Biochemist: What surface does this nanobody cover on its target, a lipocalin family protein from an unclassified Flavobacterium?

Target: MKKNYILILLMVTLSLSISSCSNDDDNNSIESTWEATHEGLIVDGVETLTPISNEGGCDKNTITFLNNGTYTETYSEFNDSECATFSESGTWSKEGNSLTTKYTAYDDDEAVIAEILELNKSTLKLKYIHTDPQGKVVEIYVVVLKRK

Starting nanobody: QVQLQESGGGLVQAGGSLRLSCAASGHISRVSAMGWFRQAPGKEREFVGAIYLLLGYPSYADSVKDRFTISRDNAKNTVYLEMNNLKPEDTAVYYCAALRRNSNSVDNDKRYRYWGQGTQVTVSS

Predicted starting complex, target first:
Amino acid sequence: MKKNYILILLMVTLSLSISSCSNDDDNNSIESTWEATHEGLIVDGVETLTPISNEGGCDKNTITFLNNGTYTETYSEFNDSECATFSESGTWSKEGNSLTTKYTAYDDDEAVIAEILELNKSTLKLKYIHTDPQGKVVEIYVVVLKRK
Amino acid sequence: QVQLQESGGGLVQAGGSLRLSCAASGHISRVSAMGWFRQAPGKEREFVGAIYLLLGYPSYADSVKDRFTISRDNAKNTVYLEMNNLKPEDTAVYYCAALRRNSNSVDNDKRYRYWGQGTQVTVSS
């Protein structure tokens, strides 16, 4: 009779919650508009980030998460002499550091899962794991966003 | 907007080879991978392979893994599909497609936003 195993398993999840120095409450909510500023890859445990440039002076890409469980992603592309802005919408949910999104506009049979690496008053950092058809990890992509 | 144009299809005898090209134009900065799909008459579209543009890392469907090679030329914004040891069952229209960054999986055709018009490959026995 060792209920310490239950505490040890919960301690893995609880220590992640306890060890977060920025254990901010709803003031660090993901519900905001976020502007993408950097992107990059993790290769062999090493992260490399590059600033996202806005060609032609176009607006930076944004993601807005709403309290009603919807989100909107906007992005702009420079075509010849002008910016064209596009948006896509979907649903989102968050469980701990797992962010799940689904696009509403597509017949999408799979959710996209990102890990939240950082979420505070100013910064949202997301990690995406890309796999091949055999389930092998072939790319680990990171995006850094700033709260607008 | 990304525009894709395939070329290099045609008729070839079994055991032969073809190289398909996919030229991309427009703003490809939102594209994480370029993929190849194929569709034979009366069949569903199936994944052939893809290449991730940042690392240049190719992935393949099991059915073509030892016969097909995907490569890229970043200077020309072009992706190639080299098909070797072709079989009659490789007969299909081959499509090039561009994958958006927010996908966890390269073989889900519903995640590809931009598509070419297709190029016919016919393998005679």

Structural biologist: It covers several strands and their adjoining loops, where acidic residues such as the target's Glu39, Glu88 and Glu139 mix with tyrosines, Leu41, His130 and Val138. Numbering runs sequentially along each chain, without an antibody scheme. Every structure and outcome here is computed, and none is measured.

Biochemist: The first mutant is N102E, in CDR3. How does it compare with its parent, the best design so far?

Structural biologist: It comes out ahead in the prediction and becomes the parent. Asn102 only grazes the target, whereas Glu102 rests against the target's Tyr128, and the binder's Arg100 gains a hydrogen bond to the target's Tyr103. These gains may outweigh placing a negative charge near the target's Glu73.

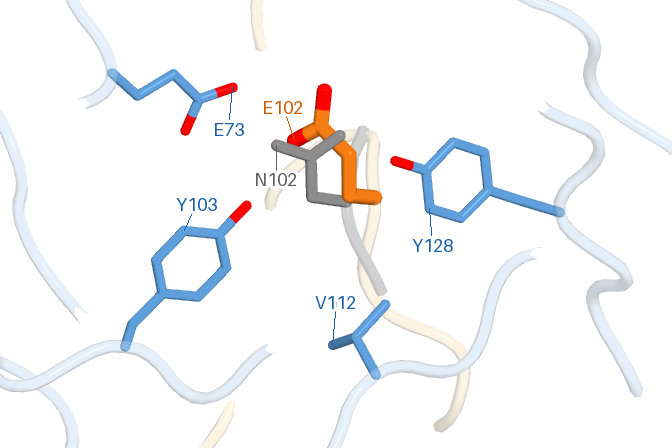
N102E, with the old side chain gray, the new one orange, and target residues including Glu73 and Tyr128 blue. In every panel, a dashed line is a polar contact in that particular model; the text follows the consensus of the predictions, so the two can differ.

Biochemist: What about Y52E, L55R and Y57H in CDR2, with S103I in CDR3?

Structural biologist: That mutant falls behind in the prediction. Glu52 hydrogen-bonds to the target's His130 but puts a carboxylate beside Glu139, where tyrosine was neutral. The binder shifts, and its Arg100 trades a salt bridge with Glu88 for one with Glu77. Repulsion is plausible, though no change is isolated.

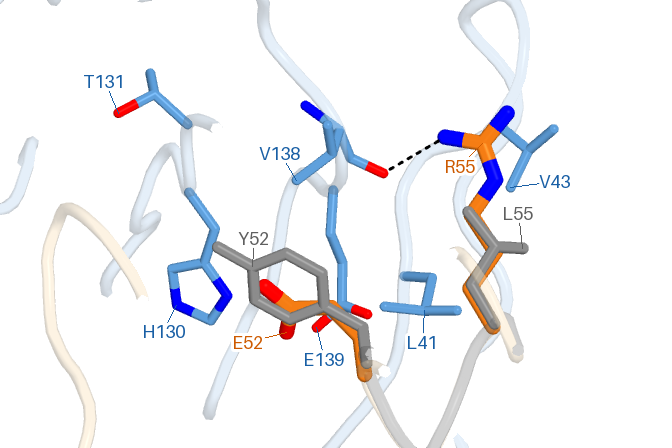
Y52E and L55R near the target's Leu41, His130, Val138 and Glu139.

Biochemist: And L54F, in CDR2?

Structural biologist: It is predicted to be damaging. Leu54 touches the target's Leu41 and Tyr141, while phenylalanine keeps only Leu41. A flat ring may fit this spot less well than a branched chain.

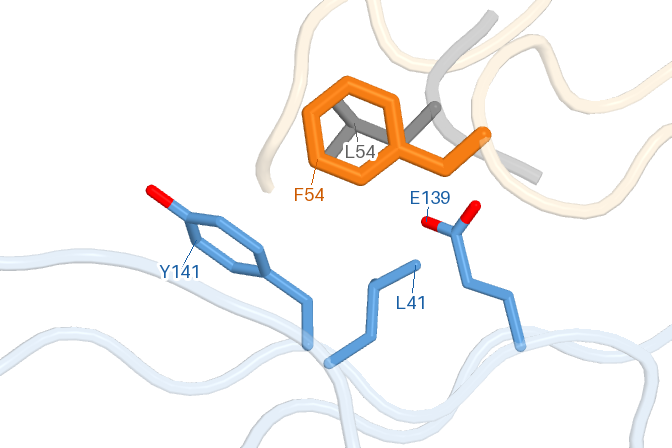
L54F beside the target's Leu41, Glu139 and Tyr141.

Biochemist: How do S32A, Y52A, Y57S and N108I fare, spanning all three CDRs?

Structural biologist: They come out far behind in the prediction. Ala52 and Ser57 give up most of the tyrosines' packing around the target's Val138. Ile108 loses asparagine's hydrogen bond to the target's Glu110 and lies against His130 through Asp132 as the binder moves. Both lost packing and displacement could contribute.

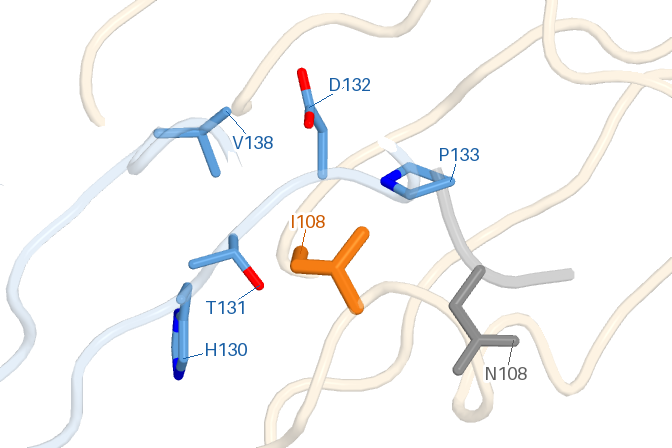
N108I near the target's His130, Thr131 and Asp132, with the old binder overlaid on the new pose.

Biochemist: What does R101K do in CDR3?

Structural biologist: The prediction puts it ahead, so Lys101 stays. Like arginine, it forms a salt bridge with the target's Glu39, packs against Tyr141 and hydrogen-bonds through its backbone to His130. These unchanged contacts don't explain the gain.

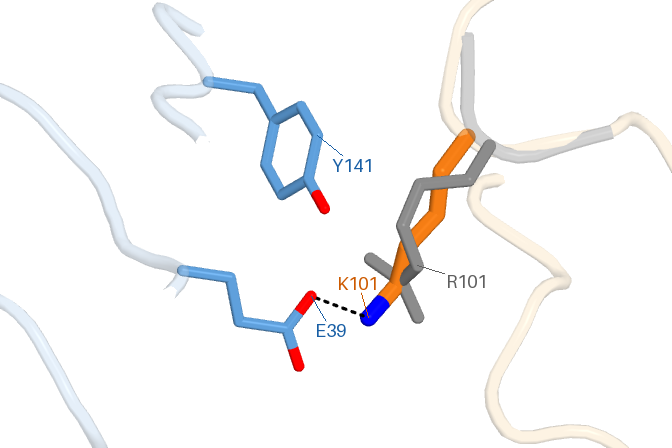
R101K with the target's Glu39 and Tyr141.

Biochemist: And N108F, further along that loop?

Structural biologist: This change is predicted to be damaging. Asn108 hydrogen-bonds to the target's Asp108 and Glu110, which a phenyl ring cannot do. Phe108 settles against Asp132 and Pro133 instead, the binder shifts, and its Tyr52 and Tyr57 lose packing. A polar side chain may help position this loop.

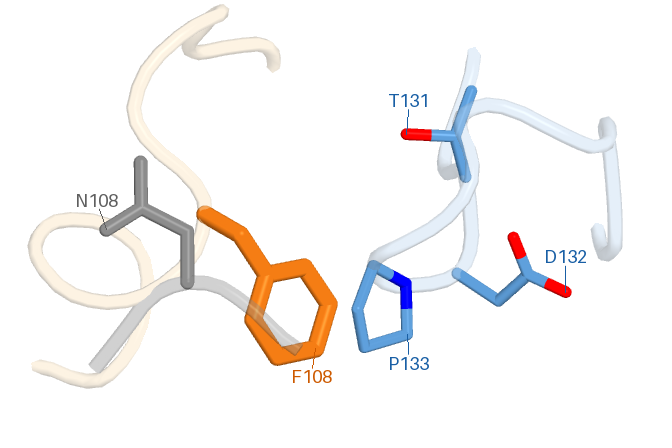
N108F near the target's Thr131, Asp132 and Pro133, with the old binder overlaid on the new pose.

Biochemist: What happens with I28T, L54Y, S103Y and R111L?

Structural biologist: The prediction is about level, and the parent stays. Residue 28 makes no lasting contact either way, and Tyr54 still touches the target's Leu41. The binder's new Tyr103 packs against the target's Tyr103 and Val112, while Leu111 loses arginine's salt bridge to the target's Asp108. Gains and losses may cancel.

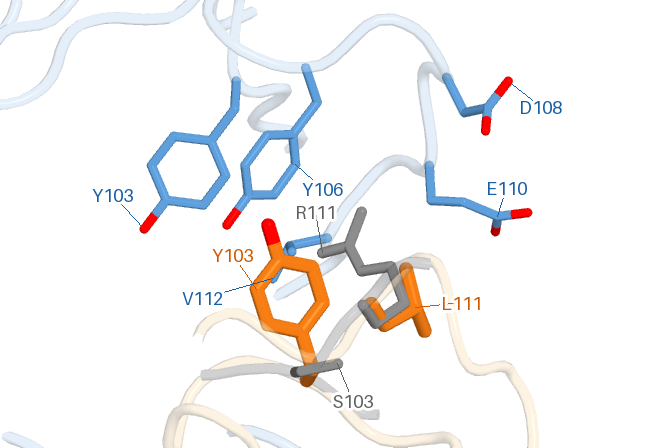
R111L and S103Y near the target's Tyr103, Asp108, Glu110 and Val112.

Biochemist: What about Y52F, which removes a CDR2 hydroxyl?

Structural biologist: It is predicted to be advantageous and is carried forward. The ring still lies against the target's His130, Val138 and Glu139, although the hydrogen bond to Thr131's backbone goes. The binder's Ser103 gains a hydrogen bond to His130, and Asn104 gains packing. Losing the hydroxyl may let CDR3 settle better.

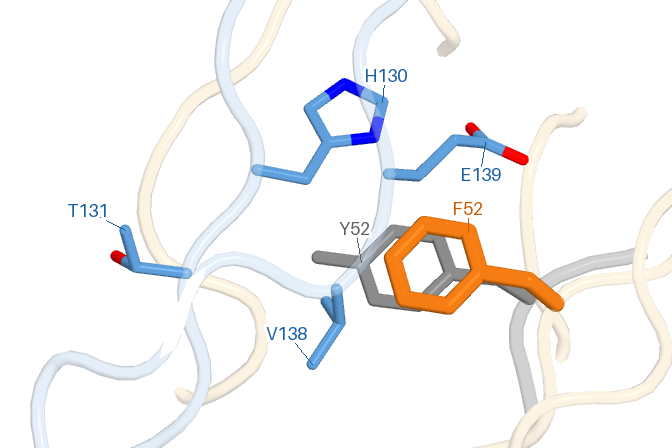
Y52F among the target's His130, Thr131, Val138 and Glu139.

Biochemist: And S32H, in CDR1?

Structural biologist: This mutant lands far behind in the prediction. Serine scarcely reaches the target, while histidine hydrogen-bonds to its His130 and Glu139 and packs against Tyr141. However, the binder's Lys101 and Ser103 lose hydrogen bonds to His130. In this parent, the new ring may compete with CDR3.

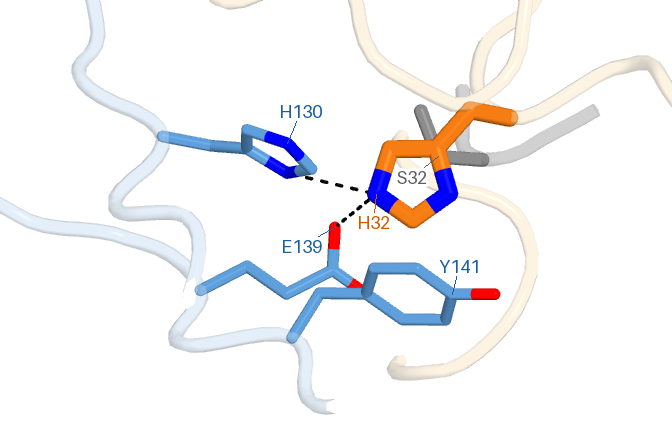
S32H beside the target's His130, Glu139 and Tyr141.

Biochemist: How does L55S do in CDR2?

Structural biologist: It comes out behind in the prediction. Ser55 gains a hydrogen bond to the target's Glu139 but loses leucine's packing against Leu41, and the binder's Arg100 and Lys101 also lose hydrogen bonds. A small polar group seems a poor substitute for leucine's nonpolar surface.

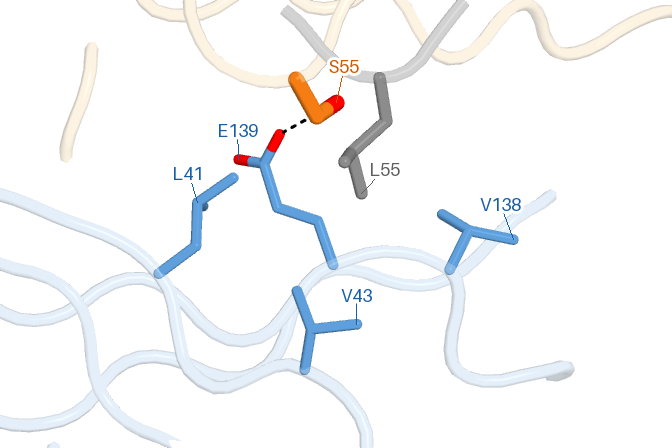
L55S near the target's Leu41, Val138 and Glu139.

Biochemist: And S103D, in CDR3?

Structural biologist: That is predicted to be damaging. Aspartate keeps the backbone hydrogen bond to the target's His130 but loses the one from serine's side chain. It also brings negative charge to an already acidic surface, which may add to the cost.

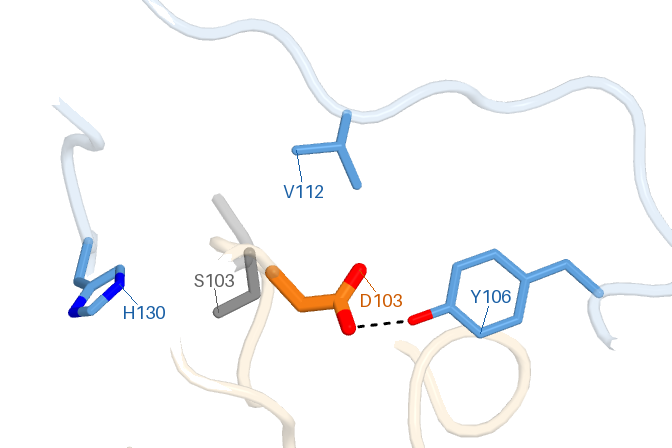
S103D with the target's Tyr106, Val112 and His130.

Biochemist: What does K101E do in the same loop?

Structural biologist: It is predicted to be severely damaging. The salt bridge to the target's Glu39 disappears, along with the His130 and Tyr141 contacts. Glu101 ends up against the target's Tyr103 and Tyr106, near the like charge of Glu88. Given the arginine and lysine results, positive charge appears important here.

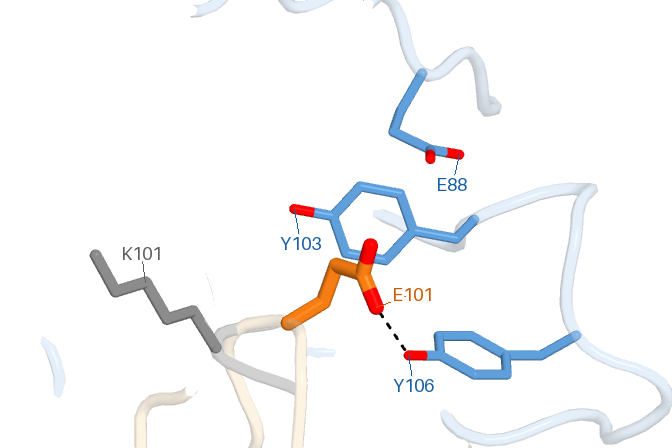
K101E near the target's Glu88, Tyr103 and Tyr106, with the old binder overlaid on the new pose.

Biochemist: What about F52Y and L55I, with S105N and N108P in CDR3?

Structural biologist: The prediction leaves them far behind. Tyr52 regains its bond to the target's Thr131 backbone but loses packing with His130, and Ile55 only brushes Leu41. Asn105 meets Thr131, and Pro108, which could constrain the loop, meets Pro133. Reversing the earlier Y52F gain probably contributes, but the blame can't be divided.

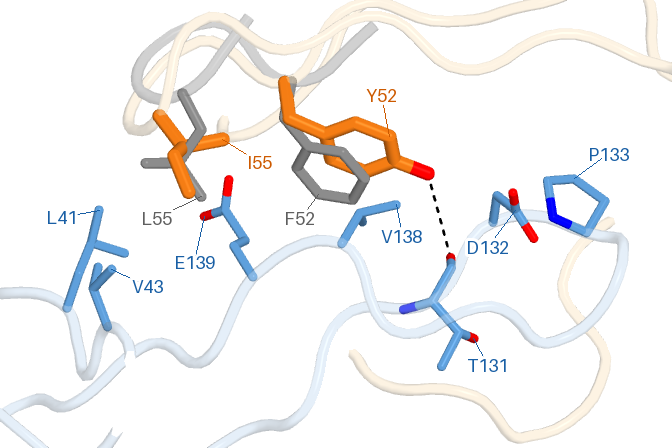
F52Y and L55I near the target's Leu41, Thr131, Val138 and Glu139.

Biochemist: How does S32H fare together with S103F, S105G and R111K?

Structural biologist: This mutant comes out ahead in the prediction, and all four changes are kept. Phe103 trades serine's hydrogen bonds to the target's His130 for packing against its Tyr103, Tyr106 and Val112. His32 bonds to His130 without engaging Glu139 or Tyr141. Gly105 makes no lasting contact, and Lys111 lies against the target's Glu110, whereas arginine touched Tyr106 and Val112.

Since S32H alone fares so poorly, its context evidently matters. Phe103 may give CDR3 another foothold and leave His130 to His32, though no single change can take the credit.

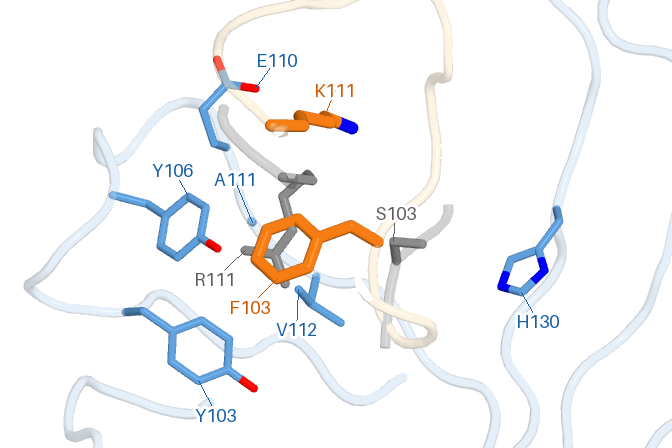
S103F and R111K near the target's Tyr103, Tyr106, Glu110 and Val112.

Biochemist: And R30Y in CDR1, with L54M, F103M and N104R?

Structural biologist: Together they are predicted to be very damaging. Tyr30 and Met54 add contacts, and Met103 keeps phenylalanine's partners. Arg104, however, loses asparagine's hydrogen bonds to the target's Thr131 and hardly reaches the surface. That is the clearest suspect, since a short amide can pair closely with a backbone, but it isn't isolated.

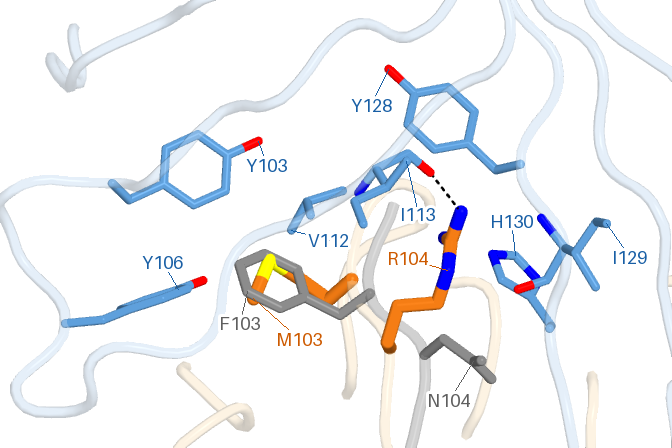
F103M and N104R near the target's Tyr103, Val112, Ile129 and His130.

Biochemist: What about H32N, L55V, F103Y and K111R?

Structural biologist: They trail the parent in the prediction. Asn32 preserves the contacts with the target's His130, but the shorter Val55 only grazes Val138. The binder's Tyr103 loses phenylalanine's contact with the target's Tyr103, and Arg111 swaps packing against Glu110 for a bond to Asp109's backbone. Several small packing losses may add up.

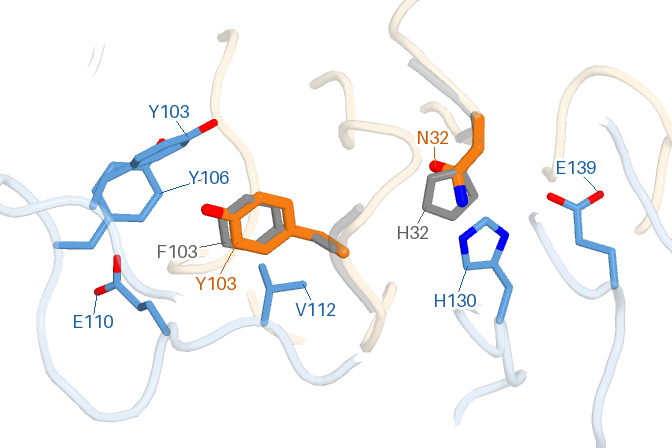
F103Y and H32N near the target's Tyr103, Tyr106, Val112 and His130.

Biochemist: And F52L, in CDR2?

Structural biologist: It is predicted to be tolerated, with no clear gain, so Phe52 stays. Leucine keeps the packing against the target's Val138 and Glu139 but loses His130. A sizeable nonpolar side chain seems sufficient in this parent.

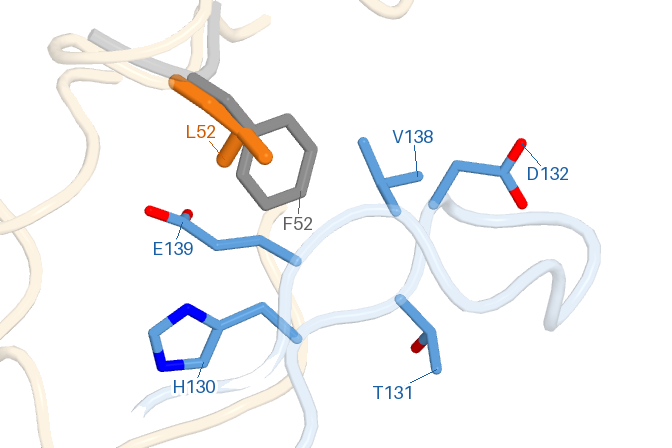
F52L beside the target's His130, Val138 and Glu139.

Biochemist: Which design is best overall?

Structural biologist: The one carrying S32H, Y52F, R101K, N102E, S103F, S105G and R111K. It comes out far ahead of the start in the prediction, with a confidently modelled interface.

Final nanobody: QVQLQESGGGLVQAGGSLRLSCAASGHISRVHAMGWFRQAPGKEREFVGAIFLLLGYPSYADSVKDRFTISRDNAKNTVYLEMNNLKPEDTAVYYCAALRKEFNGVDNDKKYRYWGQGTQVTVSS

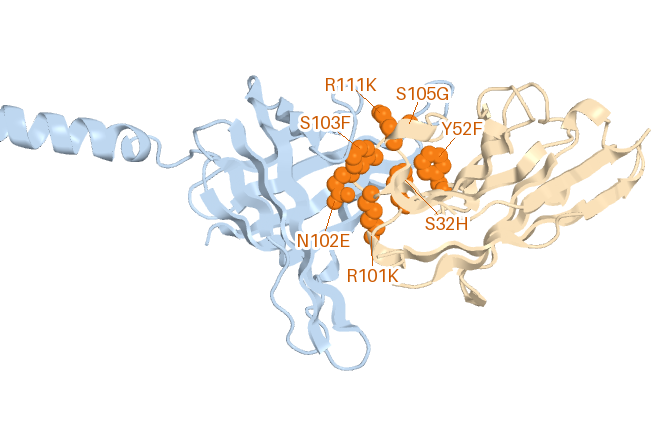
The final complex, with the target pale blue, the binder pale orange, and side chains that differ from the start as orange spheres.

Biochemist: So what does this target want from a binder?

Structural biologist: In CDR3, the predictions favor lysine at 101, facing the target's Glu39, and glutamate over asparagine at 102, against Tyr128. The best design also keeps Arg100 and Arg113, paired with the target's Glu73 and Glu88, and Asn104, bonded to Thr131. His32 at the target's His130 and Phe103 on its tyrosine and valine patch are favored as part of a set with Gly105 and Lys111.

In CDR2, the predictions favor nonpolar packing: phenylalanine or leucine at 52 against the target's Val138 and Glu139, and leucines at 54 and 55 near Leu41 and Val138.

They disfavor acids at binder positions 101 and 103, phenylalanine at 54, serine at 55, His32 introduced alone, and replacing the polar Asn108 with a bulky hydrophobe. A new contact seems worth little when it disturbs those already holding the loops in place.